Substitutions in an antibody Fv against Lentzea YjbR

The target is the YjbR protein from Lentzea. The site combines a loop carrying histidine, arginine and proline with neighbouring loops and a mostly aliphatic helical patch.

Target sequence: MTGTRKDDGRAPEWLHRLARERTRYEEQLGWPAWIVVGQRCLCMRTPGAVVVEQDVALRVVEAVPACGPALHRFDGNWVFLTSTAHVPEGNVRQGVTMLAWPVVELPDTEHSPRWAVAPAAHRPLPTAADVLAAIDLVRGAAAA

Starting Fv: VH: EVQLQESGPSLVKPSQTLSLTCSVTGDTLTFDYWSWIRKFPGNKLEYMGYISQSGSTGYHPSLKSRISITRDTSKNQHYLQLSSVTTEDTATYYCANSDDGYWGEGTLVTVSA VL: DIVLTQSPATLSVTPGDSVSLSCRASQSVDGYLHWYQQKSHESPRLLIKYARLLDSGIPSRFSGSGSGTDFTLSINSVETEDFGMYFCQQSYGSNYTFGGGTKLEIK

Predicted structure:
């Protein structure tokens, strides 16, 4: 290996951008994100998540705007980040997936995924129970 | 079940530092924020500040020069220090995990000469 | 600071009445508004999270509504154990604040 190979090796702009965004997440939120170079994305492991289809998620955010943060994924599903790795017993719901310690892709630009509800350092994550209650609220209201 | 218990002195002299400990026991449900709130005579509540799971803090602006909230995650404890107290700091002090609805019983601290 | 103004300051009612308590924010808090009850000689008790979500174990006669700047806590058919202080609290801003409270008292 010679030093001349590094003369061509200026890091791509997308990598500089991801590095800046990683620093922003770590400094502003305390979130230990990492770069996945092959995917050109930022990732983080979170205690929990609730995944639900867009139609339900839109109604949840409309009815309970603070029920987040939430990611709008490229597949149309939304991912509500939660502070609980443990799912309360008896919480099976149609079309709702509960995840323990998932790895999630973080937004780094205008590209997918995107924040439907943005995080903030002063706002703790809701519990999985809170997100489920919001889902029940919008499903119960629709049924009535 | 999560339980919170405040501990520390009930009487503090003016100009001293008020130091309180919150001990958390039981099943921990979340990676939550821990808060200190106080209730003055006359039923007024003040949110003093919080410490997040990452160690980030936020303080009421009127207290920012005098307050410190810290934690020891290995002991499951968080701490309030309020320096340069006056009689105006006499209140019942609560620790809480407010987003999950868990509160301590509160401890009355009187600041008196 | 985001100021929360609760009205009325005192509300005198007879058990069985239905009531609404108001909380108005000096700027939008979106849905980051929570309601607490504090009865005499007790610690505050969380009733409503995020404006609308009833906390676990809270009776269904309690409900919350509103978004942005105007929020309401409703109690359908007040019971004798409901008398006490009610506070709203916002977590939208970096400095959390409480409202001044509404005292619910027997007429």
């Amino acid at each position: 290996m010679t030093g001349t190979r590094k003369d061509d090796g200026r890091a791509p702009e997308w990598l500089h951008r991801l590095a800046r965004e990683r620093t922003r997440y770590e400094e502003q939120l305390g979130w230990p994100a990492w770069i996945v170079v092959g995917q050109r994305c930022l990732c983080m492991r979170t205690p929990g998540a609730v995944v639900v289809e867009q139609d339900v998620a839109l109604r949840v955010v409309e009815a309970v705007p603070a029920c987040g943060p939430a990611l709008h994924r490229f597949d149309g599903n939304w991912v509500f980040l939660t502070s609980t790795a443990h799912v309360p017993e008896g919480n099976v719901r149609q079309g709702v997936t509960m995840l323990a310690w998932p790895v999630v892709e973080l937004p780094d630009t205008e590209h997918s995924p995107r924040w439907a509800v943005a995080p903030a350092a002063h706002r703790p994550l809701p519990t999985a129970a809170d997100v489920l209650a919001a889902i029940d609220l919008v499903r119960g209201a629709a049924a009535a | 079940e999560v339980q919170l218990q405040e501990s520390g002195p009930s009487l503090v002299k003016p100009s001293q530092t008020l130091s309180l400990t919150c001990s958390v026991t039981g099943d921990t449900l979340t990676f939550d924020y821990w808060s200190w709130i106080r209730k003055f005579p006359g039923n007024k509540l003040e949110y003093m500040g919080y410490i997040s799971q990452s160690g980030s803090t936020g303080y009421h602006p009127s207290l920012k020069s005098r307050i410190s909230i810290t934690r020891d995650t290995s002991k499951n404890q968080h701490y309030l220090q309020l320096s340069s107290v006056t009689t105006e700091d006499t209140a019942t002090y609560y620790c809480a995990n407010s987003d999950d609805g868990y509160w301590g019983e509160g401890t009355l601290v009187t600041v008196s000469a | 600071d985001i100021v929360l103004t609760q009205s009325p300051a005192t509300l005198s009612v007879t058990p069985g009445d239905s009531v609404s308590l108001s909380c108005r924010a000096s700027q939008s808090v979106d849905g980051y508004l929570h309601w607490y009850q504090q009865k005499s000689h007790e610690s505050p008790r969380l009733l409503i999270k995020y404006a609308r979500l009833l906390d676990s174990g809270i009776p269904s006669r309690f409900s919350g509504s509103g978004s942005g700047t105007d929020f309401t806590l409703s109690i359908n058919s007040v019971e004798t154990e409901d008398f006490g202080m009610y506070f709203c609290q916002q977590s939208y801003g970096s400095n959390y604040t409480f409202g001044g409270g509404t005292k619910l008292e027997i007429k």

All structures and binding effects here are computed, and none is measured in the laboratory. Binder residues are marked HC (heavy chain) or LC (light chain), and unmarked residues are the target's. Numbering is sequential along each chain.

In the starting model, HC Tyr33, HC Tyr50, LC Tyr32, LC Tyr92 and LC Tyr96 gather around the target's Ala121–Pro124 loop. LC Leu53 lies on the helical patch, where LC Lys49 forms a salt bridge with Asp130. Each variant is built on the reference, meaning the best design so far.

1. The variant with HC D99E, LC G31S and LC Y92K shows greatly reduced predicted binding. In the reference, HC Asp99 rests on Pro124, LC Gly31 grazes Pro65 and Ala66, and the LC Tyr92 backbone hydrogen-bonds to His122 and Arg123. The variant has no reliable pose, so the loss cannot be traced to any one contact.

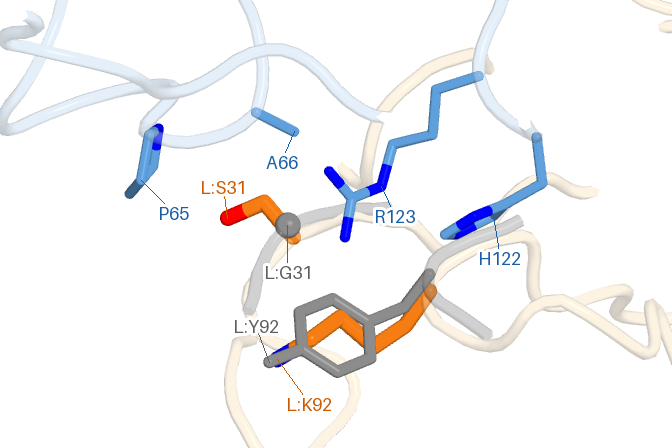
LC Y92K and LC G31S near target Pro65, Ala66, His122 and Arg123, with old side chains gray, new ones orange and target residues blue. These views use one predicted model apiece and draw its polar contacts as dashes; the description keeps to bonds found in a majority of the models.

2. With HC Y33F installed, the Fv is predicted to be a superior binder, and it becomes the reference. The ring keeps its contacts with His122, Arg123 and Pro124 but loses those with Ala121, including a hydrogen bond to its backbone. The ring seems to do the useful work, and the hydroxyl may not repay the cost of desolvating it.

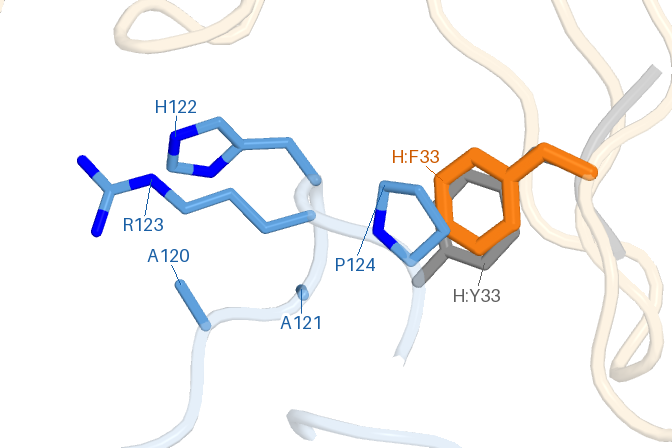
HC Y33F beside the target loop from Ala120 to Pro124.

3. Bearing HC Q53Y, LC S91D and LC G93L, the Fv is expected to bind far less strongly. HC Gln53 has no consistent partner in the reference, while LC Ser91 and LC Gly93 both brush His122. Added charge or bulk could disturb the fit around that histidine, though the variant yields no dependable complex to confirm this.

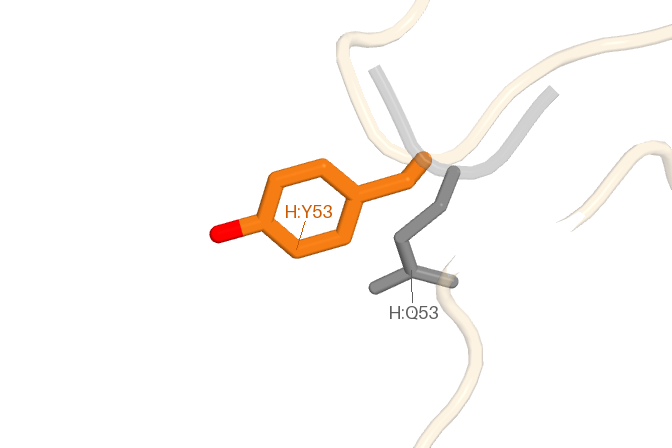
HC Q53Y laid onto the earlier pose, with no target residue close enough to draw.

4. In silico, affinity with HC D99V, LC G31I and LC Y32F declines sharply relative to the reference. The original residues meet Pro124, Ala66 and Arg123, and the variant cannot be placed with confidence. A branched side chain replacing glycine may strain the light-chain loop, but either of the other substitutions could be responsible.

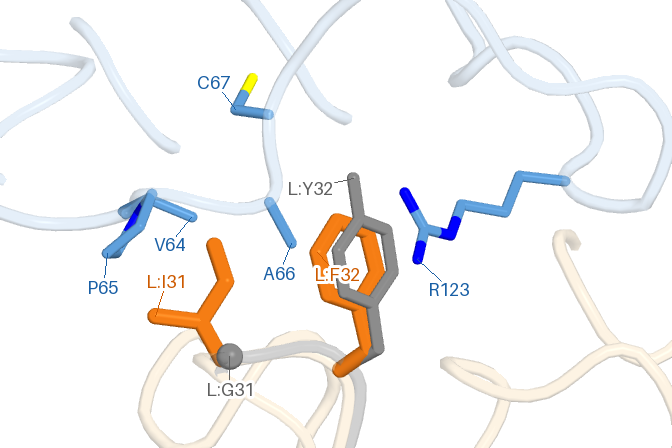
LC Y32F and LC G31I laid onto the earlier pose, near target Val64 to Cys67 and Arg123.

5. The variant with HC T30V, LC G31Y and LC L53F should, by prediction, bind much less tightly than the reference. Beforehand, HC Thr30 touches Trp101, LC Gly31 skims Ala66, and LC Leu53 fits against Val64, Asp130 and Ala134. The new rings may be too large for these surfaces, but no trustworthy pose emerges.

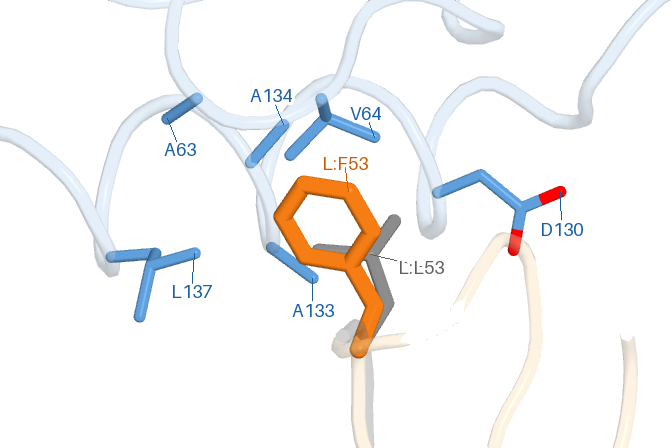
LC L53F laid onto the earlier pose, among target Val64, Asp130, Ala133, Ala134 and Leu137.

6. With HC L29F in place, modelled binding is about the same as for the reference. Leucine lies against Thr84, whereas phenylalanine only grazes Ser83. That suggests the Thr84 contact contributes little, and the leucine stays.

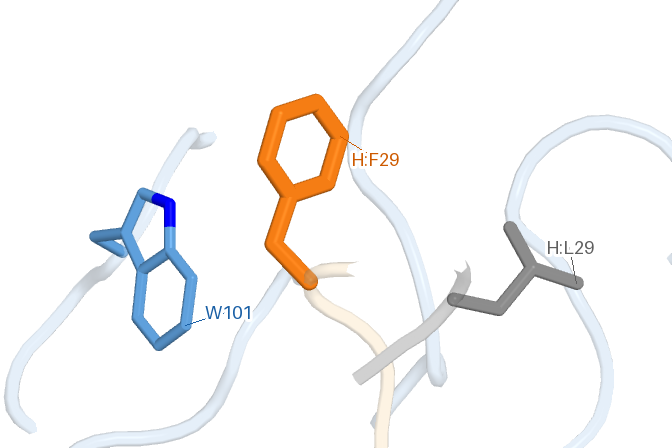
HC L29F near target Trp101, with the old binder laid onto the new pose.

7. The variant with HC F33Y, LC G31D and LC Y92K shows much poorer computed binding. It restores the hydroxyl beside the His122–Pro124 stretch and introduces charges near Ala66 and Arg123. The reversion undoes an earlier gain and plausibly contributes, but without a credible pose the three effects remain entangled.

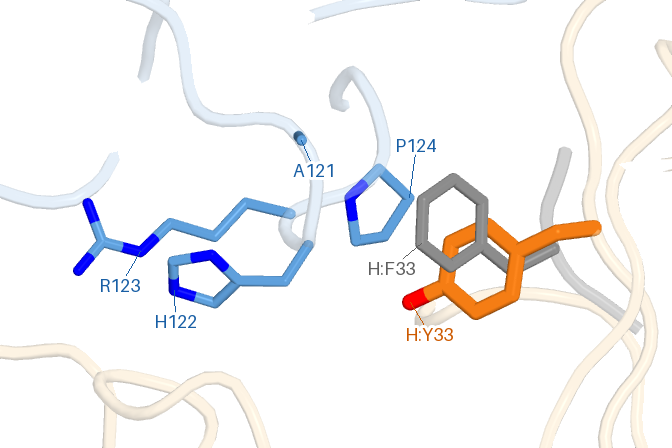
HC F33Y laid onto the earlier pose, beside target Ala121 to Pro124.

8. With HC S54T, HC D99Q and LC Y92K installed, the Fv is predicted to be a better binder, and all three carry forward. HC Thr54 keeps the serine's contact with Gly30. HC Gln99 stays on Pro124 and adds a hydrogen bond to the Leu125 backbone, which may suit a longer, neutral amide. LC Lys92 gives up the tyrosine's packing on Arg123 but retains the main-chain hydrogen bonds to His122 and Arg123. Elsewhere, HC Phe31 gains Met44 and LC Arg52 loses its packing on Ala63. No single substitution can take the credit, but LC Y92K, also present in variants 1 and 7, is evidently acceptable in this company.

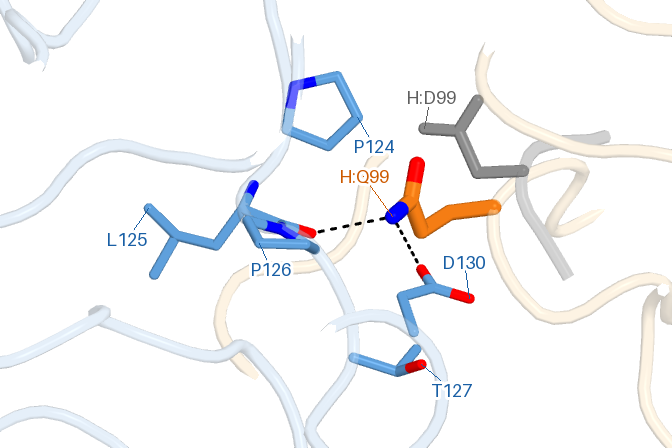
HC D99Q beside target Pro124 to Thr127 and Asp130.

9. Bearing HC D32E, LC K49P and LC S94T, the Fv binds far less strongly in the calculation. In the reference, HC Asp32 brushes Ser83, LC Ser94 meets His122 and LC Lys49 pairs with Asp130. Proline cannot make that salt bridge and may distort the framework, making it the natural suspect, although it is not tested alone and the variant's pose is uncertain.

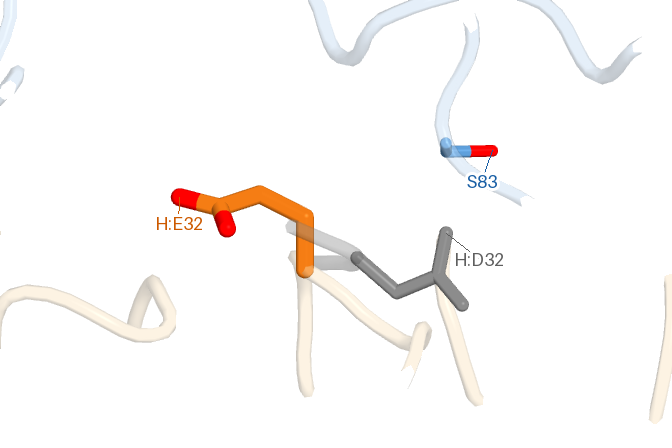
HC D32E laid onto the earlier pose, next to target Ser83.

10. In silico, affinity with HC T28Y, HC F31D and LC Y32K falls far below that of the reference. HC Thr28 has no lasting contact, but HC Phe31 sits against Met44, Pro47 and Leu125, and LC Tyr32 against Ala66 and Arg123. No convincing complex results, perhaps because a carboxylate would face nonpolar residues and a lysine would approach an arginine.

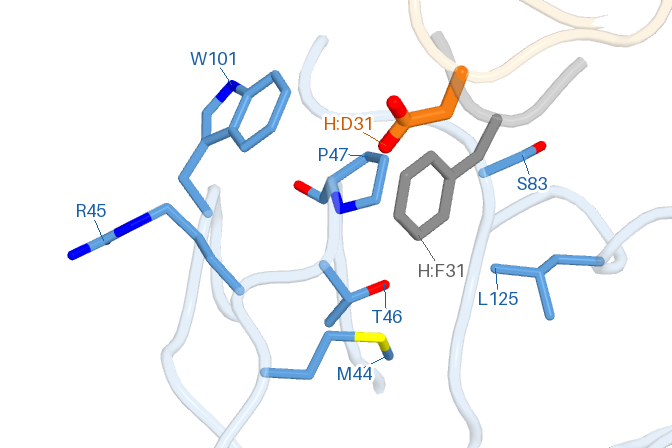
HC F31D laid onto the earlier pose, with target Met44, Pro47, Ser83, Trp101 and Leu125.

11. The variant with HC F31M, LC Y32L and LC G93L is expected to bind much less tightly than the reference. The pose shifts, HC Met31 keeps none of the phenylalanine's contacts, and LC Tyr50 loses Pro126 and Asp130. LC Leu32 still reaches Ala66 and Arg123, while LC Leu93, like the glycine, only skims His122. Losing the heavy-chain ring's packing is a plausible cause, but it is not isolated here.

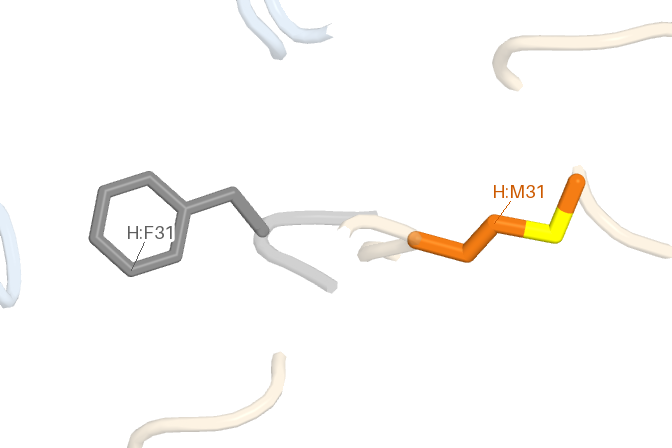
HC F31M with the old binder laid onto the new pose and no target residue close enough to draw.

12. With HC Y50S in place, predicted binding is far weaker than for the reference. The tyrosine lies against His122, and with serine the model no longer settles on a pose. As this is the only change, it argues that the large ring is an important support for the histidine.

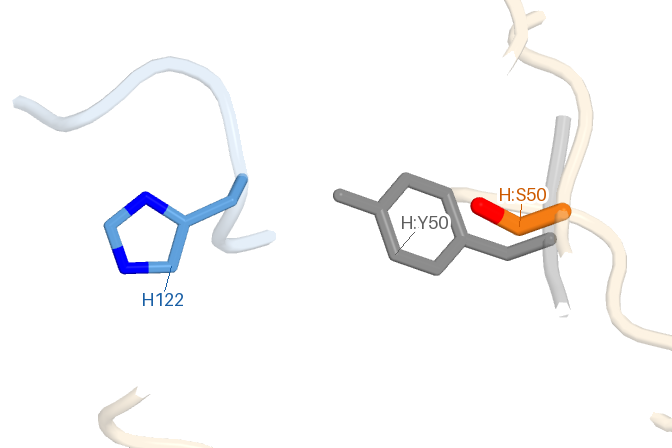
HC Y50S laid onto the earlier pose, beside target His122.

13. The HC D100S variant shows essentially unchanged predicted binding and is not kept. Aspartate makes only glancing contact with Ser83 and Thr127, and serine makes none that persists. HC Phe31 also loses Met44 and Leu125, and LC Tyr50 loses Asp130, so those particular contacts appear dispensable.

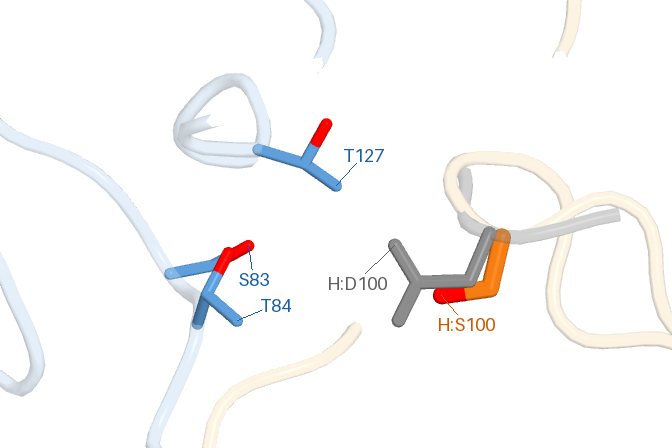
HC D100S near target Ser83, Thr84 and Thr127.

14. With HC Q53Y installed alone, the Fv proves a superior binder in the model and becomes the reference. Neither glutamine nor tyrosine touches the target consistently, and HC Phe31 loses Met44, so the contacts do not explain the gain. The result does suggest that the loss in variant 3 arises from its light-chain substitutions, although the background differs.

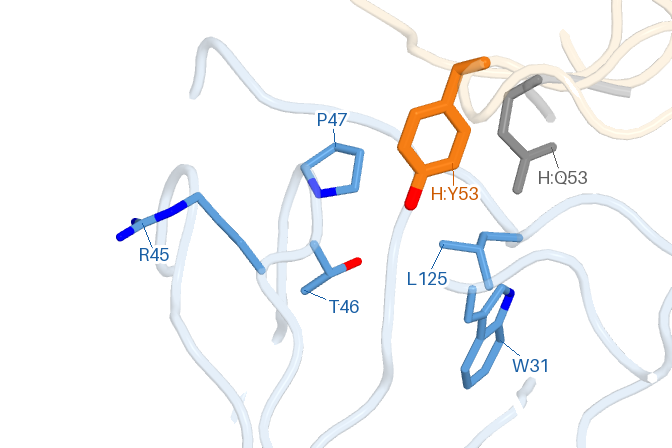
HC Q53Y with target Trp31, Arg45, Thr46, Pro47 and Leu125.

15. Bearing LC S94K, the Fv is predicted to bind with about the same strength, and the serine stays. Both residues contact His122. The position apparently has room for a long, flexible side chain but gains nothing from the charge.

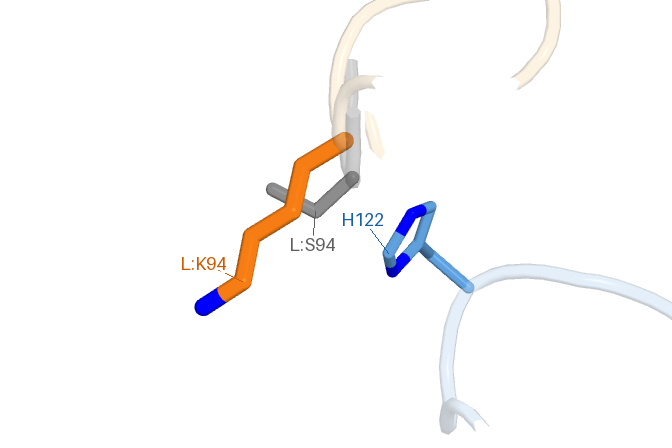
LC S94K beside target His122.

The best design is variant 14, which carries HC Y33F, HC Q53Y, HC S54T, HC D99Q and LC Y92K. It is predicted to bind far better than the starting Fv, and its interface is modelled with confidence.

Final Fv: VH: EVQLQESGPSLVKPSQTLSLTCSVTGDTLTFDFWSWIRKFPGNKLEYMGYISYTGSTGYHPSLKSRISITRDTSKNQHYLQLSSVTTEDTATYYCANSQDGYWGEGTLVTVSA VL: DIVLTQSPATLSVTPGDSVSLSCRASQSVDGYLHWYQQKSHESPRLLIKYARLLDSGIPSRFSGSGSGTDFTLSINSVETEDFGMYFCQQSKGSNYTFGGGTKLEIK

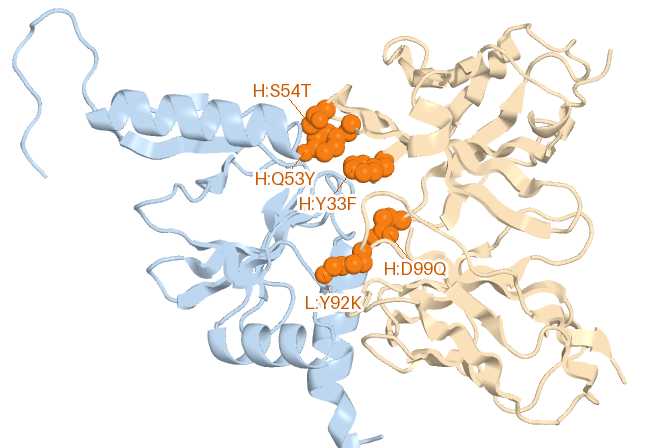
The whole final complex, with the target pale blue, the binder pale orange and side chains that differ from the start as orange spheres.

The predictions favor an aromatic enclosure for the target's His122–Pro124 stretch. Phenylalanine is preferred to tyrosine at HC 33, and tyrosine strongly preferred to serine at HC 50. LC Tyr32, LC Tyr96 and main-chain hydrogen bonds from LC 91–93 complete the enclosure. On one flank, HC Phe31 covers Pro47 and Trp101. On the other, LC Leu53 fits the helical patch and LC Lys49 supplies a positive partner for Asp130.

They also favor tyrosine at HC 53, for reasons that remain unclear, and HC Thr54, HC Gln99 and LC Lys92 as a set. The glutamine still rests on Pro124 in the final model, although its hydrogen bond to Leu125 does not persist. The single substitutions at HC 29, HC 100 and LC 94 make little difference.

The clearest thing to avoid is stripping the ring from HC 50. Replacing HC Phe31, LC Tyr32, LC Lys49 or LC Leu53, or adding a side chain to LC Gly31 or LC Gly93, accompanies a large predicted loss whenever it is tried. Those substitutions always come with others, so they are weaker grounds for caution.